Client: Which surface of the minor tail protein does this antibody Fv cover?

The target is MGDAMKPTIGRIVHYHSHGTPNGEYPQAPHAAIITAVYPAGIVGLPNNGVVYVGLCILHPTGWFFNQMVPYSDEPVPGSWSWPPHVEDDNPVR

The starting design is VH: EVQLVQSGAELKKPGESLKISCKASGYSFTSYYIVWVRQMPGEGLEWMGSILPGLSLSRYSLSFEGRVTFSVDKSTTTAYLQWSSLKVSDSAIYYCAREYVDPFFDQWLDPWGQGTLVTVSS VL: DIVMTQSPSSLSASVGDRVTITCRASQSVGNYFNWYQQKPGKAPKVLIYAVSNLQSGIPSRFSGSGSGSHFTLTISSLQPEDFATYYCQEIGYFNIVTFGQGTKVEIK

Predicted complex (target, then binder):
């Protein structure tokens, strides 16, 4: 089932972290807030259909900003993705 | 040990094509950008652009867009820089470097390859 | 675009001298600010990352400071192996990488 949602400023997404070489921090998804959506044709961006955003990445030790984060369906470190869809047994009121 | 090992020096004529390599080892190749840097004779460091191997996504600085192409081969953990038609003004040392990102999202270039000297002369 | 200007472009100093190199950005930058050392015929290497953090294996005579648009690399007591060119570098808005023009440190 495809989800054709467009990214908008303020949406919560997943950012895929790199982890550390020695394993102190694992590679993992982090909650992140879209702070910017970059249109096609921005200087240095290929027009390849990949959506780039700015993120505020929410980490247990703080929050961190990263710019020009590319979209990926797969959890590639340094990319963002939509969180998995979960069916709601009891819809929020 | 994390290493980037670049291909050897090149002596070329104007108009020839060239592809130079940067072999990565000791880390997850697909996880970090590879940055290309030019250093012209007697001059400073100039960012050419970056490629994310996991997505084969390249970004080029304005000075280099249309002049060079970045690519990767994930199976050999190798990044490539190529020209379709060299100019004398392309004579320089070309470095690859990994853009390391720590858990706090600080970013710096570490390690660097040893550099590839490209000489283009008539 | 951010322009990074280093001062001085070159300097001559004696072993034991305190050396200060500055880097000014045309706009305020964050903590994505680094210093590299390059010796003749060699690749650059990182000395200091995130303004003030000393990379593993770099002698404590190197230090970094600054914020906003003004940054400083200090060598507290210059050693013979410190004669090199030093570059500031930032990763700015849109993740564009910019280097300063370099500061060459030579023996007097």
């Amino acid at each position: 089932m495809g989800d054709a949602m467009k990214p908008t400023i303020g949406r919560i997404v997943h950012y895929h972290s790199h982890g550390t070489p020695n394993g102190e921090y694992p590679q993992a998804p982090h909650a992140a807030i879209i702070t910017a959506v970059y249109p096609a044709g921005i200087v240095g961006l290929p027009n390849n259909g990949v959506v780039y955003v700015g993120l505020c990445i929410l980490h247990p030790t703080g929050w961190f900003f990263n710019q020009m984060v590319p979209y990926s369906d797969e959890p590639v470190p340094g990319s963002w993705s939509w969180p998995p869809h979960v069916e709601d047994d009891n819809p929020v009121r | 040990e994390v290493q980037l090992v670049q291909s050897g020096a090149e002596l070329k004529k104007p108009g020839e094509s060239l592809k130079i390599s940067c072999k990565a080892s000791g880390y997850s190749f697909t996880s970090y950008y590879i940055v290309w840097v030019r250093q012209m004779p007697g001059e400073g460091l100039e960012w050419m652009g970056s490629i994310l191997p996991g997505l084969s996504l390249s970004r080029y600085s304005l000075s280099f867009e249309g002049r060079v192409t970045f690519s990767v081969d994930k199976s050999t953990t190798t990044a490539y820089l190529q020209w379709s038609s060299l100019k004398v003004s392309d004579s320089a040392i070309y470095y690859c470097a990994r853009e390391y990102v720590d858990p706090f999202f600080d970013q710096w270039l570490d390690p660097w390859g040893q550099g590839t000297l490209v000489t283009v002369s008539s | 675009d951010i322009v990074m200007t280093q001062s001085p472009s070159s300097l001559s100093a004696s072993v034991g001298d305190r050396v200060t190199i500055t880097c000014r950005a045309s706009q305020s930058v964050g903590n994505y600010f680094n210093w590299y050392q390059q010796k003749p015929g060699k690749a650059p290497k990182v000395l200091i990352y995130a303004v003030s953090n000393l990379q593993s294996g770099i002698p404590s005579r190197f230090s970094g400071s600054g914020s906003g648009s003004h940054f400083t690399l200090t060598i507290s007591s210059l050693q013979p192996e410190d004669f090199a060119t030093y570059y500031c570098q930032e990763i700015g808005y849109f993740n564009i990488v910019t280097f300063g023009q370099g500061t060459k440190v030579e023996i007097k």

Consultant: Numbering each chain sequentially, the heavy chain covers the target's H18–Y25 loop, strand residues Y15, I57 and F64, and a patch around V50, P70 and V76. The light chain meets target Y38 and F65–M68. All structures and shifts in binding here come from computation, not measurement.

Client: The first variant is heavy-chain F104→W + light-chain F94→I. The former phenylalanine grazes target Y25, T61 and F64; the latter rests against Y38 and M68. What happens?

Consultant: Binding is predicted to weaken greatly. No reliable pose emerges, so neither change can be singled out.

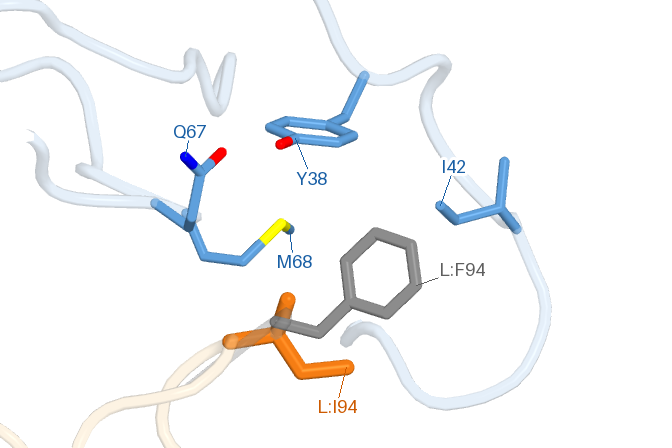
Light-chain F94→I near target Y38 and M68, with the old side chain gray, the new one orange and the target blue. These views use one predicted model apiece and draw its polar contacts as dashes; the discussion ignores those that don't recur across predictions.

Client: And light-chain Y32→A + Y93→R? These tyrosines respectively hydrogen-bond to target F65's backbone and contact Q67.

Consultant: The pair is predicted to be deleterious. The pose is uncertain, though alanine cannot supply tyrosine's side-chain hydrogen bond, which may contribute.

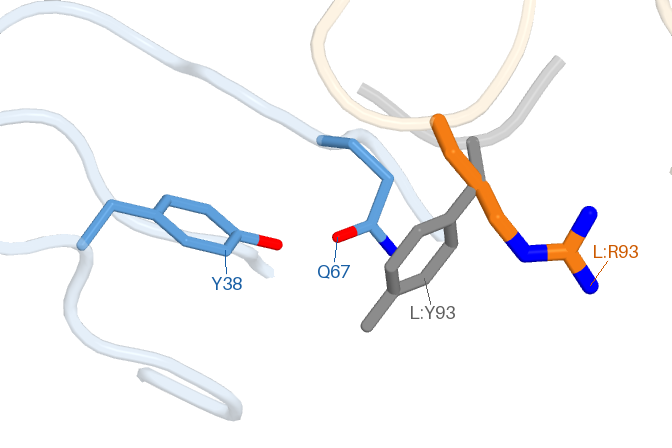
Light-chain Y93→R near target Y38 and Q67.

Client: What about light-chain F94→L alone, at the contact with target Y38 and M68?

Consultant: It is predicted to strengthen binding and becomes the running best. Leucine keeps both contacts, adds target V43 and makes a backbone hydrogen bond to Q67. A smaller hydrophobic side chain may let the loop settle closer.

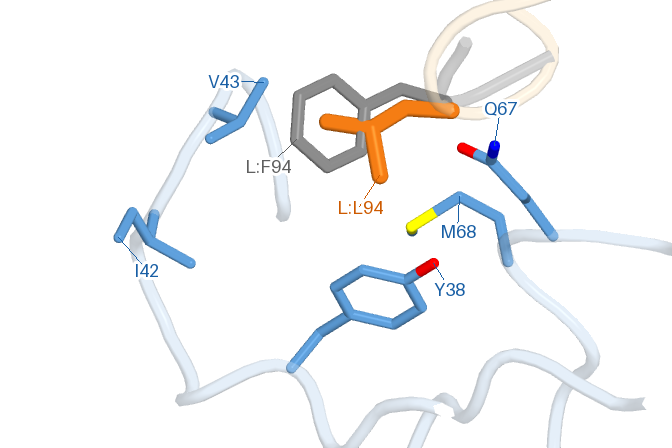
Light-chain F94→L near target Y38, V43, Q67 and M68.

Client: Next is light-chain Y32→W + L94→I. The tyrosine bonds to target F65's backbone, and the leucine has those contacts just described.

Consultant: Predicted binding weakens. Tryptophan contacts target N66 without the F65 bond, and isoleucine loses V43. Either loss might outweigh the packing gained by light-chain Y93 and N95.

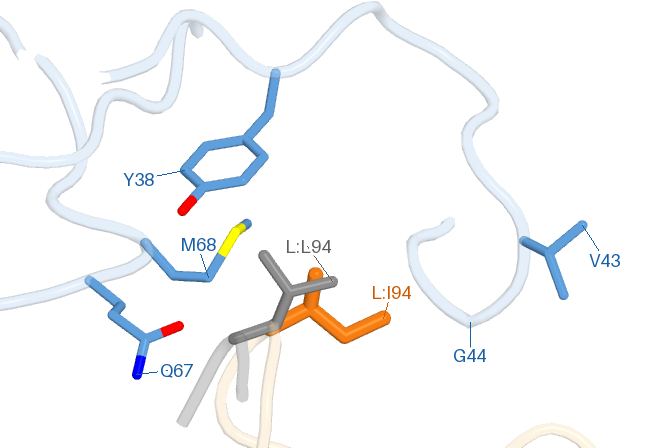
Light-chain L94→I near target Y38, V43 and M68.

Client: How about heavy-chain S31→L + R59→W? Serine touches target P77 and bonds through its backbone to H18; arginine lies against M68.

Consultant: This is predicted to be strongly deleterious. Added bulk could crowd either site, but there is no dependable pose to show it.

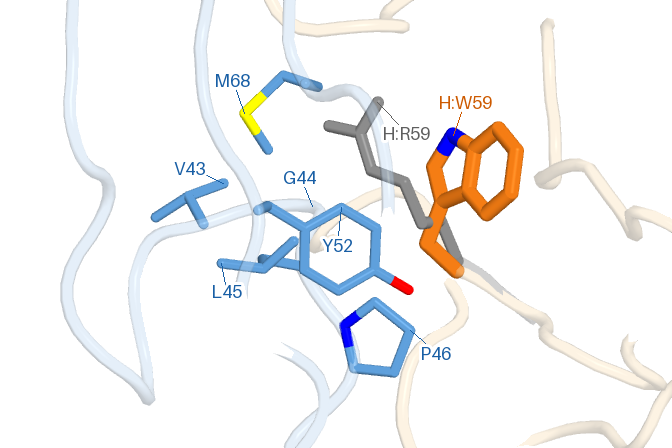
Heavy-chain R59→W near target L45, P46 and M68.

Client: Consider heavy-chain P103→L + F104→Y + light-chain L94→F. Proline contacts target T20 and Y25, phenylalanine F64, and leucine Y38, V43, Q67 and M68.

Consultant: Together they are predicted to be neutral, so the running best stands. Both heavy-chain residues gain target T61, while light-chain F94 lacks the Q67 bond. Gains and losses may cancel.

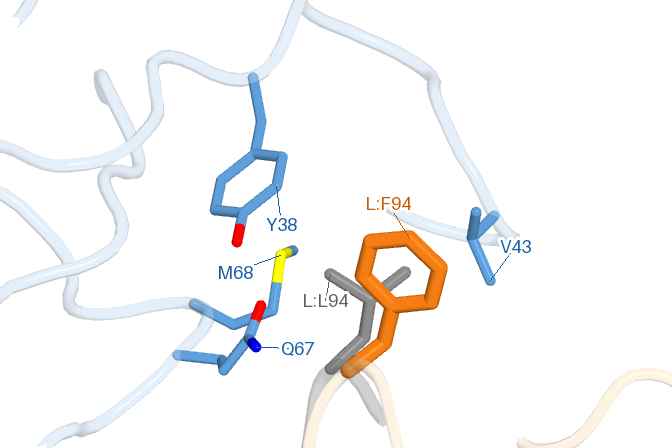
Light-chain L94→F near target Y38, Q67 and M68.

Client: Light-chain N95 hydrogen-bonds to target Q67's backbone. What does N95→I do?

Consultant: It is predicted to weaken binding. Isoleucine loses that bond and meets target Y38 and M68, while light-chain L94 loses both of those and its own Q67 bond. The new hydrophobic group apparently displaces its neighbor.

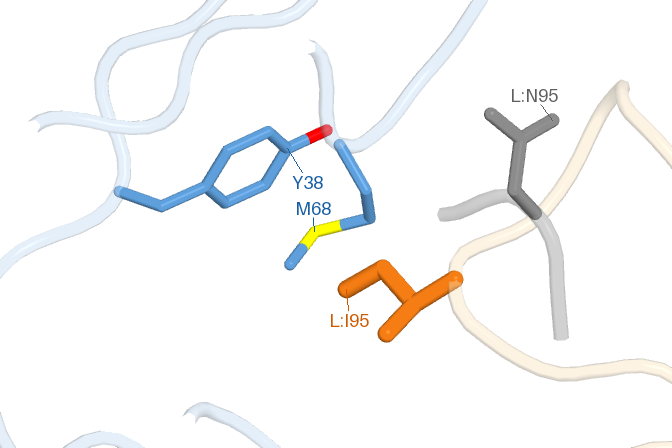
Light-chain N95→I near target Y38 and M68, with the old binder overlaid on the new pose.

Client: And heavy-chain S58→A + D102→E? Serine only brushes target P46, and aspartate has no stable contact.

Consultant: The pair is predicted to be beneficial and is carried forward. Alanine skims target P46 and N48, while glutamate finds no steady partner. Heavy-chain F104 gains packing with target Y25, and light-chain N95 with target Q67, suggesting an indirect effect.

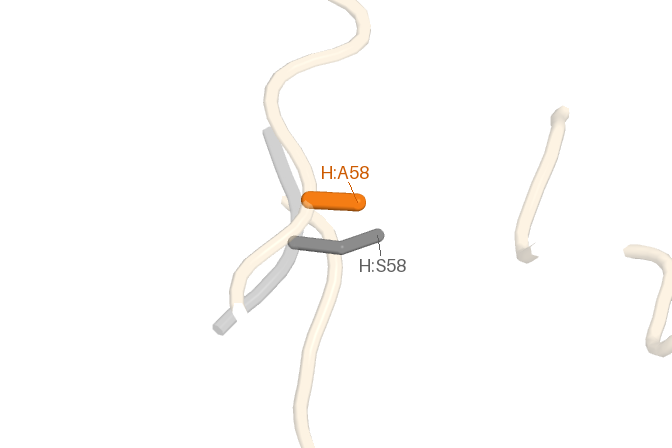
Heavy-chain S58→A, with no target residue near enough to draw.

Client: What of heavy-chain L57→P, where leucine sits against target V50 and P70?

Consultant: Binding is predicted to weaken sharply. Proline trades both contacts for target N48. It probably lacks the reach to cover this hydrophobic patch and may distort the loop.

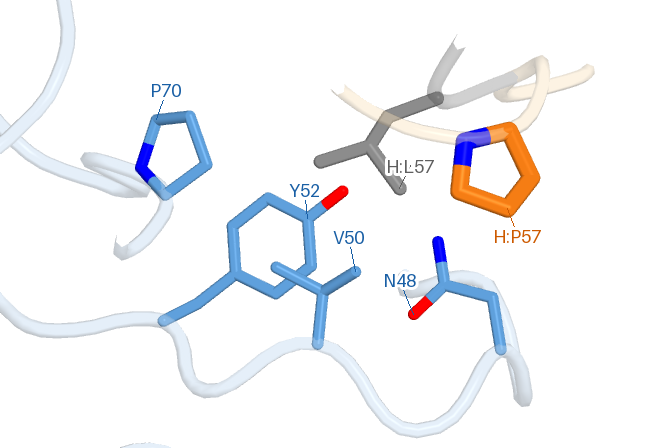
Heavy-chain L57→P near target N48, V50 and P70.

Client: Then heavy-chain P103→F + F104→Y? The old residues touch target T20 and Y25, and Y25 and F64, respectively.

Consultant: Predicted binding is essentially unchanged, and neither is kept. The new phenylalanine meets target Y25 and H59, and tyrosine meets S17, I57, H59 and F64. Losing target T20, and heavy-chain R59's contact with target P46, may offset this.

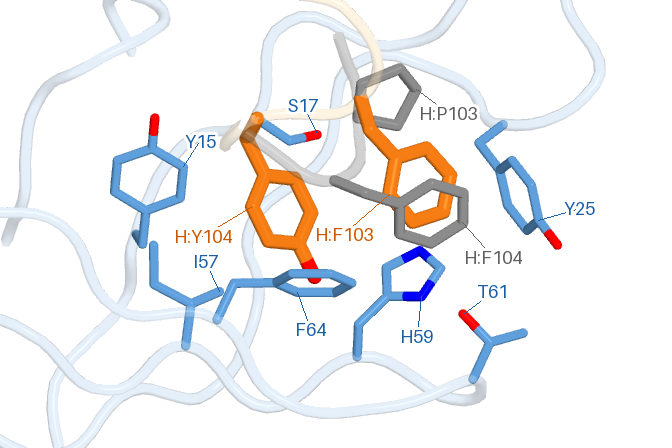
Heavy-chain P103→F + F104→Y near target Y25, H59 and F64, with the old binder overlaid on the new pose.

Client: How does heavy-chain L57→F + F104→V + light-chain L94→I fare? In order, these sites contact target V50 and P70; Y25 and F64; and Y38, L45, Q67 and M68.

Consultant: It is predicted to be highly deleterious, and no trustworthy pose results. All three stay hydrophobic, so shape presumably matters at one or more.

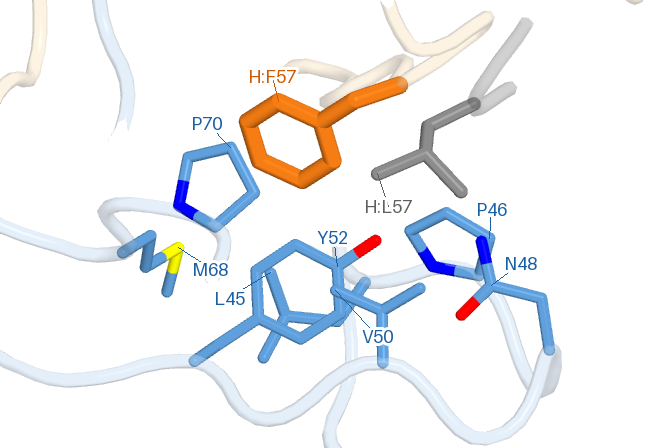
Heavy-chain L57→F near target V50, Y52 and P70.

Client: And heavy-chain P103→F by itself, replacing the proline against target T20 and Y25?

Consultant: That is predicted to be neutral, and proline stays. Phenylalanine retains only Y25. Heavy-chain F104 leaves target Y25 for Y15, H30 and I57, while heavy-chain F105 loses Y15 and I57, so packing seems merely redistributed.

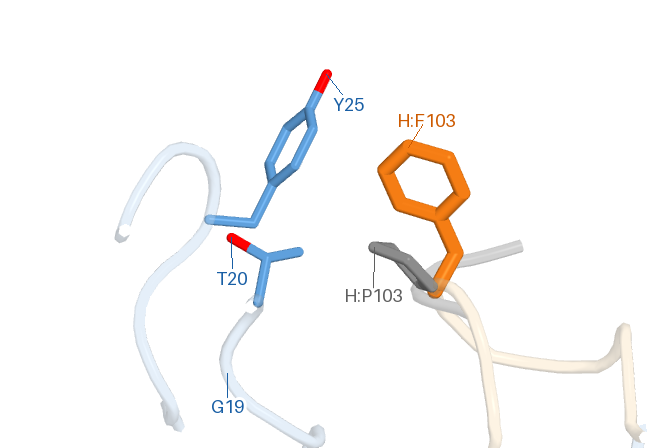
Heavy-chain P103→F near target T20 and Y25.

Client: What about heavy-chain P103→Y + light-chain L94→W? Again, proline touches target T20 and Y25, and leucine Y38, L45, Q67 and M68.

Consultant: This is predicted to weaken binding substantially. Tyrosine hydrogen-bonds to target H59 but loses T20, and tryptophan loses M68. Light-chain G92 also loses its backbone bond to target Q67. Tryptophan may be too bulky, though its effect isn't isolated.

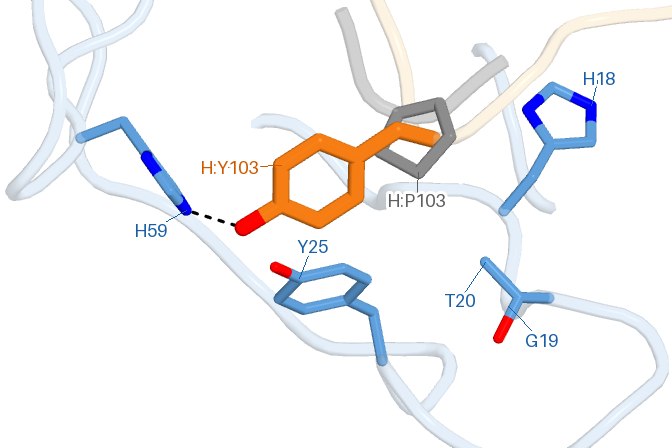
Heavy-chain P103→Y near target T20, Y25 and H59.

Client: Next, heavy-chain Y32→V + G54→N. Tyrosine leans on target H18, and glycine scarcely reaches V76.

Consultant: The combination is predicted to be deleterious. Asparagine contacts target V76 and bonds to P77's backbone, but valine hardly meets H18, and heavy-chain L55 loses target P70. The lost packing probably dominates.

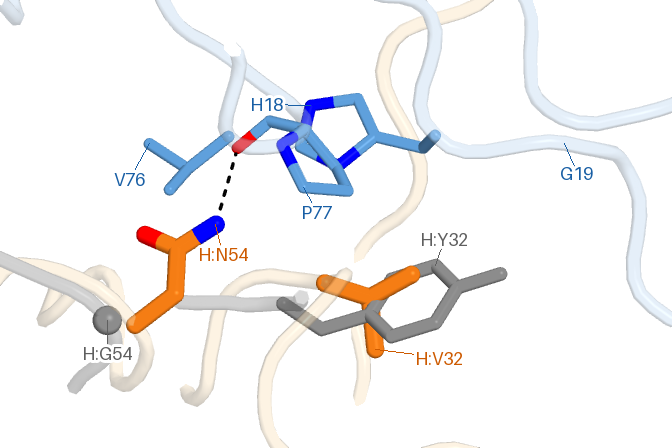
Heavy-chain Y32→V + G54→N near target H18, V76 and P77.

Client: And heavy-chain L52→I + L55→G + light-chain L94→I? The first leucine grazes target P70 and P77, the second covers P70, S72 and V76, and the third meets Y38, L45, Q67 and M68.

Consultant: Much weaker binding is predicted, without a reliable pose. Glycine removes a packing side chain, a plausible but unisolated cause.

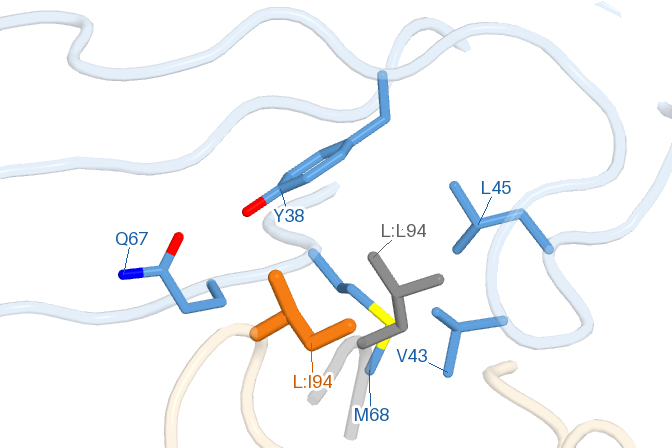
Light-chain L94→I near target Y38, L45 and M68.

Client: What about heavy-chain V101→S + F104→Y + W108→P? Valine contacts target H18, phenylalanine Y25 and F64, and tryptophan nothing consistently.

Consultant: These are predicted to strengthen binding, and all join the running best. Serine brushes target Y15 and H18, tyrosine keeps Y25 and F64, and proline has no steady contact. Heavy-chain Y32 gains target P21 and a bond to G19's backbone, and heavy-chain Y33 gains target H18, although heavy-chain P103 and F105 shed earlier contacts. The loops probably resettle, with no single change clearly responsible.

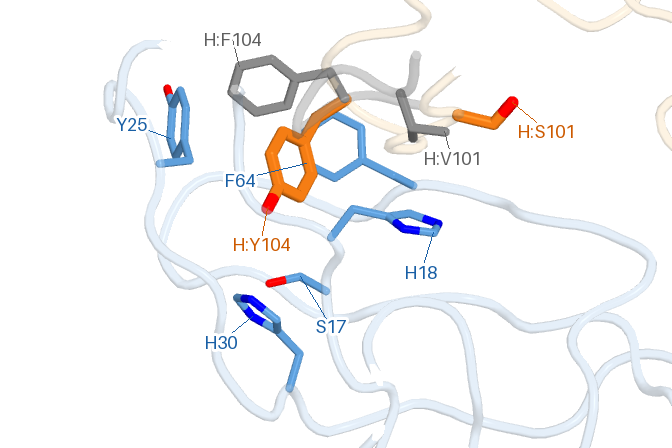
Heavy-chain V101→S + F104→Y near target H18, Y25 and F64.

Client: Light-chain G92 bonds through its backbone to target Q67. What does G92→N do?

Consultant: It is predicted to be deleterious. Asparagine makes no lasting contact, and light-chain L94 also loses its Q67 bond. A side chain here may alter the loop's conformation.

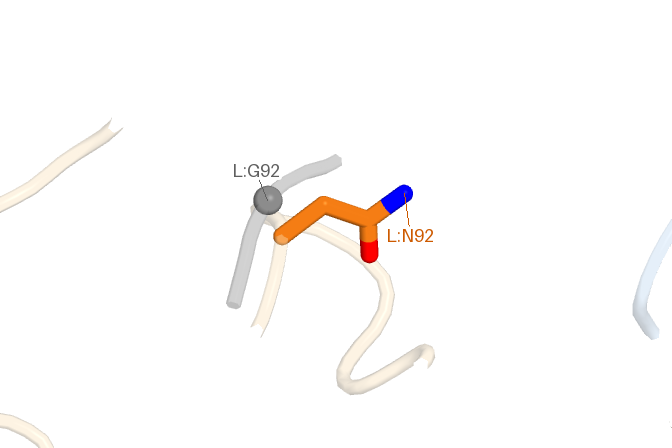
Light-chain G92→N, with no target residue within drawing range.

Client: And light-chain G92→T, at that same glycine bonded to target Q67?

Consultant: Binding is predicted to weaken, so glycine stays. The same backbone bonds disappear, suggesting that the loop depends on glycine's small size or flexibility.

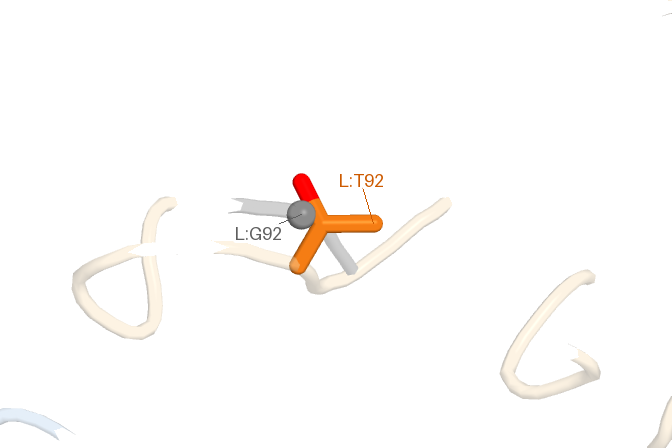
Light-chain G92→T, with no target residue close enough to show.

Client: Which design is best overall?

Consultant: It carries heavy-chain S58→A + V101→S + D102→E + F104→Y + W108→P and light-chain F94→L. It is predicted to bind far more strongly than the start, with moderate confidence in the modelled interface.

Its sequence is VH: EVQLVQSGAELKKPGESLKISCKASGYSFTSYYIVWVRQMPGEGLEWMGSILPGLSLARYSLSFEGRVTFSVDKSTTTAYLQWSSLKVSDSAIYYCAREYSEPYFDQPLDPWGQGTLVTVSS VL: DIVMTQSPSSLSASVGDRVTITCRASQSVGNYFNWYQQKPGKAPKVLIYAVSNLQSGIPSRFSGSGSGSHFTLTISSLQPEDFATYYCQEIGYLNIVTFGQGTKVEIK

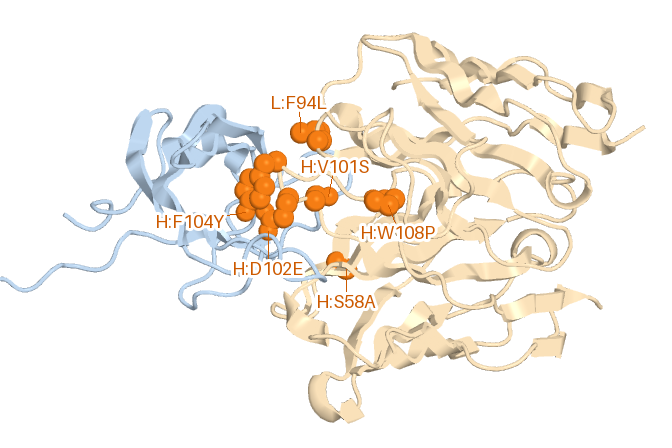
The final complex, with the target pale blue, the binder pale orange and changed side chains as orange spheres.

Client: So what does this target want from a binder?

Consultant: The predictions favor leucines on its hydrophobic patches: heavy-chain L55 and L57 around target V50, P70 and V76, and light-chain L94 against target Y38 and M68. Target N66 and Q67 suit hydrogen bonding, supplied by light-chain N95 and the backbones of light-chain G92 and L94.

Around target H18–P21, they favor aromatic packing from heavy-chain Y32, Y33 and Y100, alongside polar contacts from heavy-chain S31 and E102. In the final model, that glutamate bonds to target Y15 and the H18 and G19 backbones. The rings of heavy-chain P103, Y104 and F105 cover target Y25 and F64, and position 103 tolerates phenylalanine.

They disfavor proline at heavy-chain 57, asparagine or threonine at light-chain 92, and isoleucine at light-chain 95. Shrinking heavy-chain Y32 or L55, or putting isoleucine or tryptophan at light-chain 94, also looks risky, though these appear only in combinations. Above all, they favor preserving the hydrophobic packing and the hydrogen bonds around target Q67.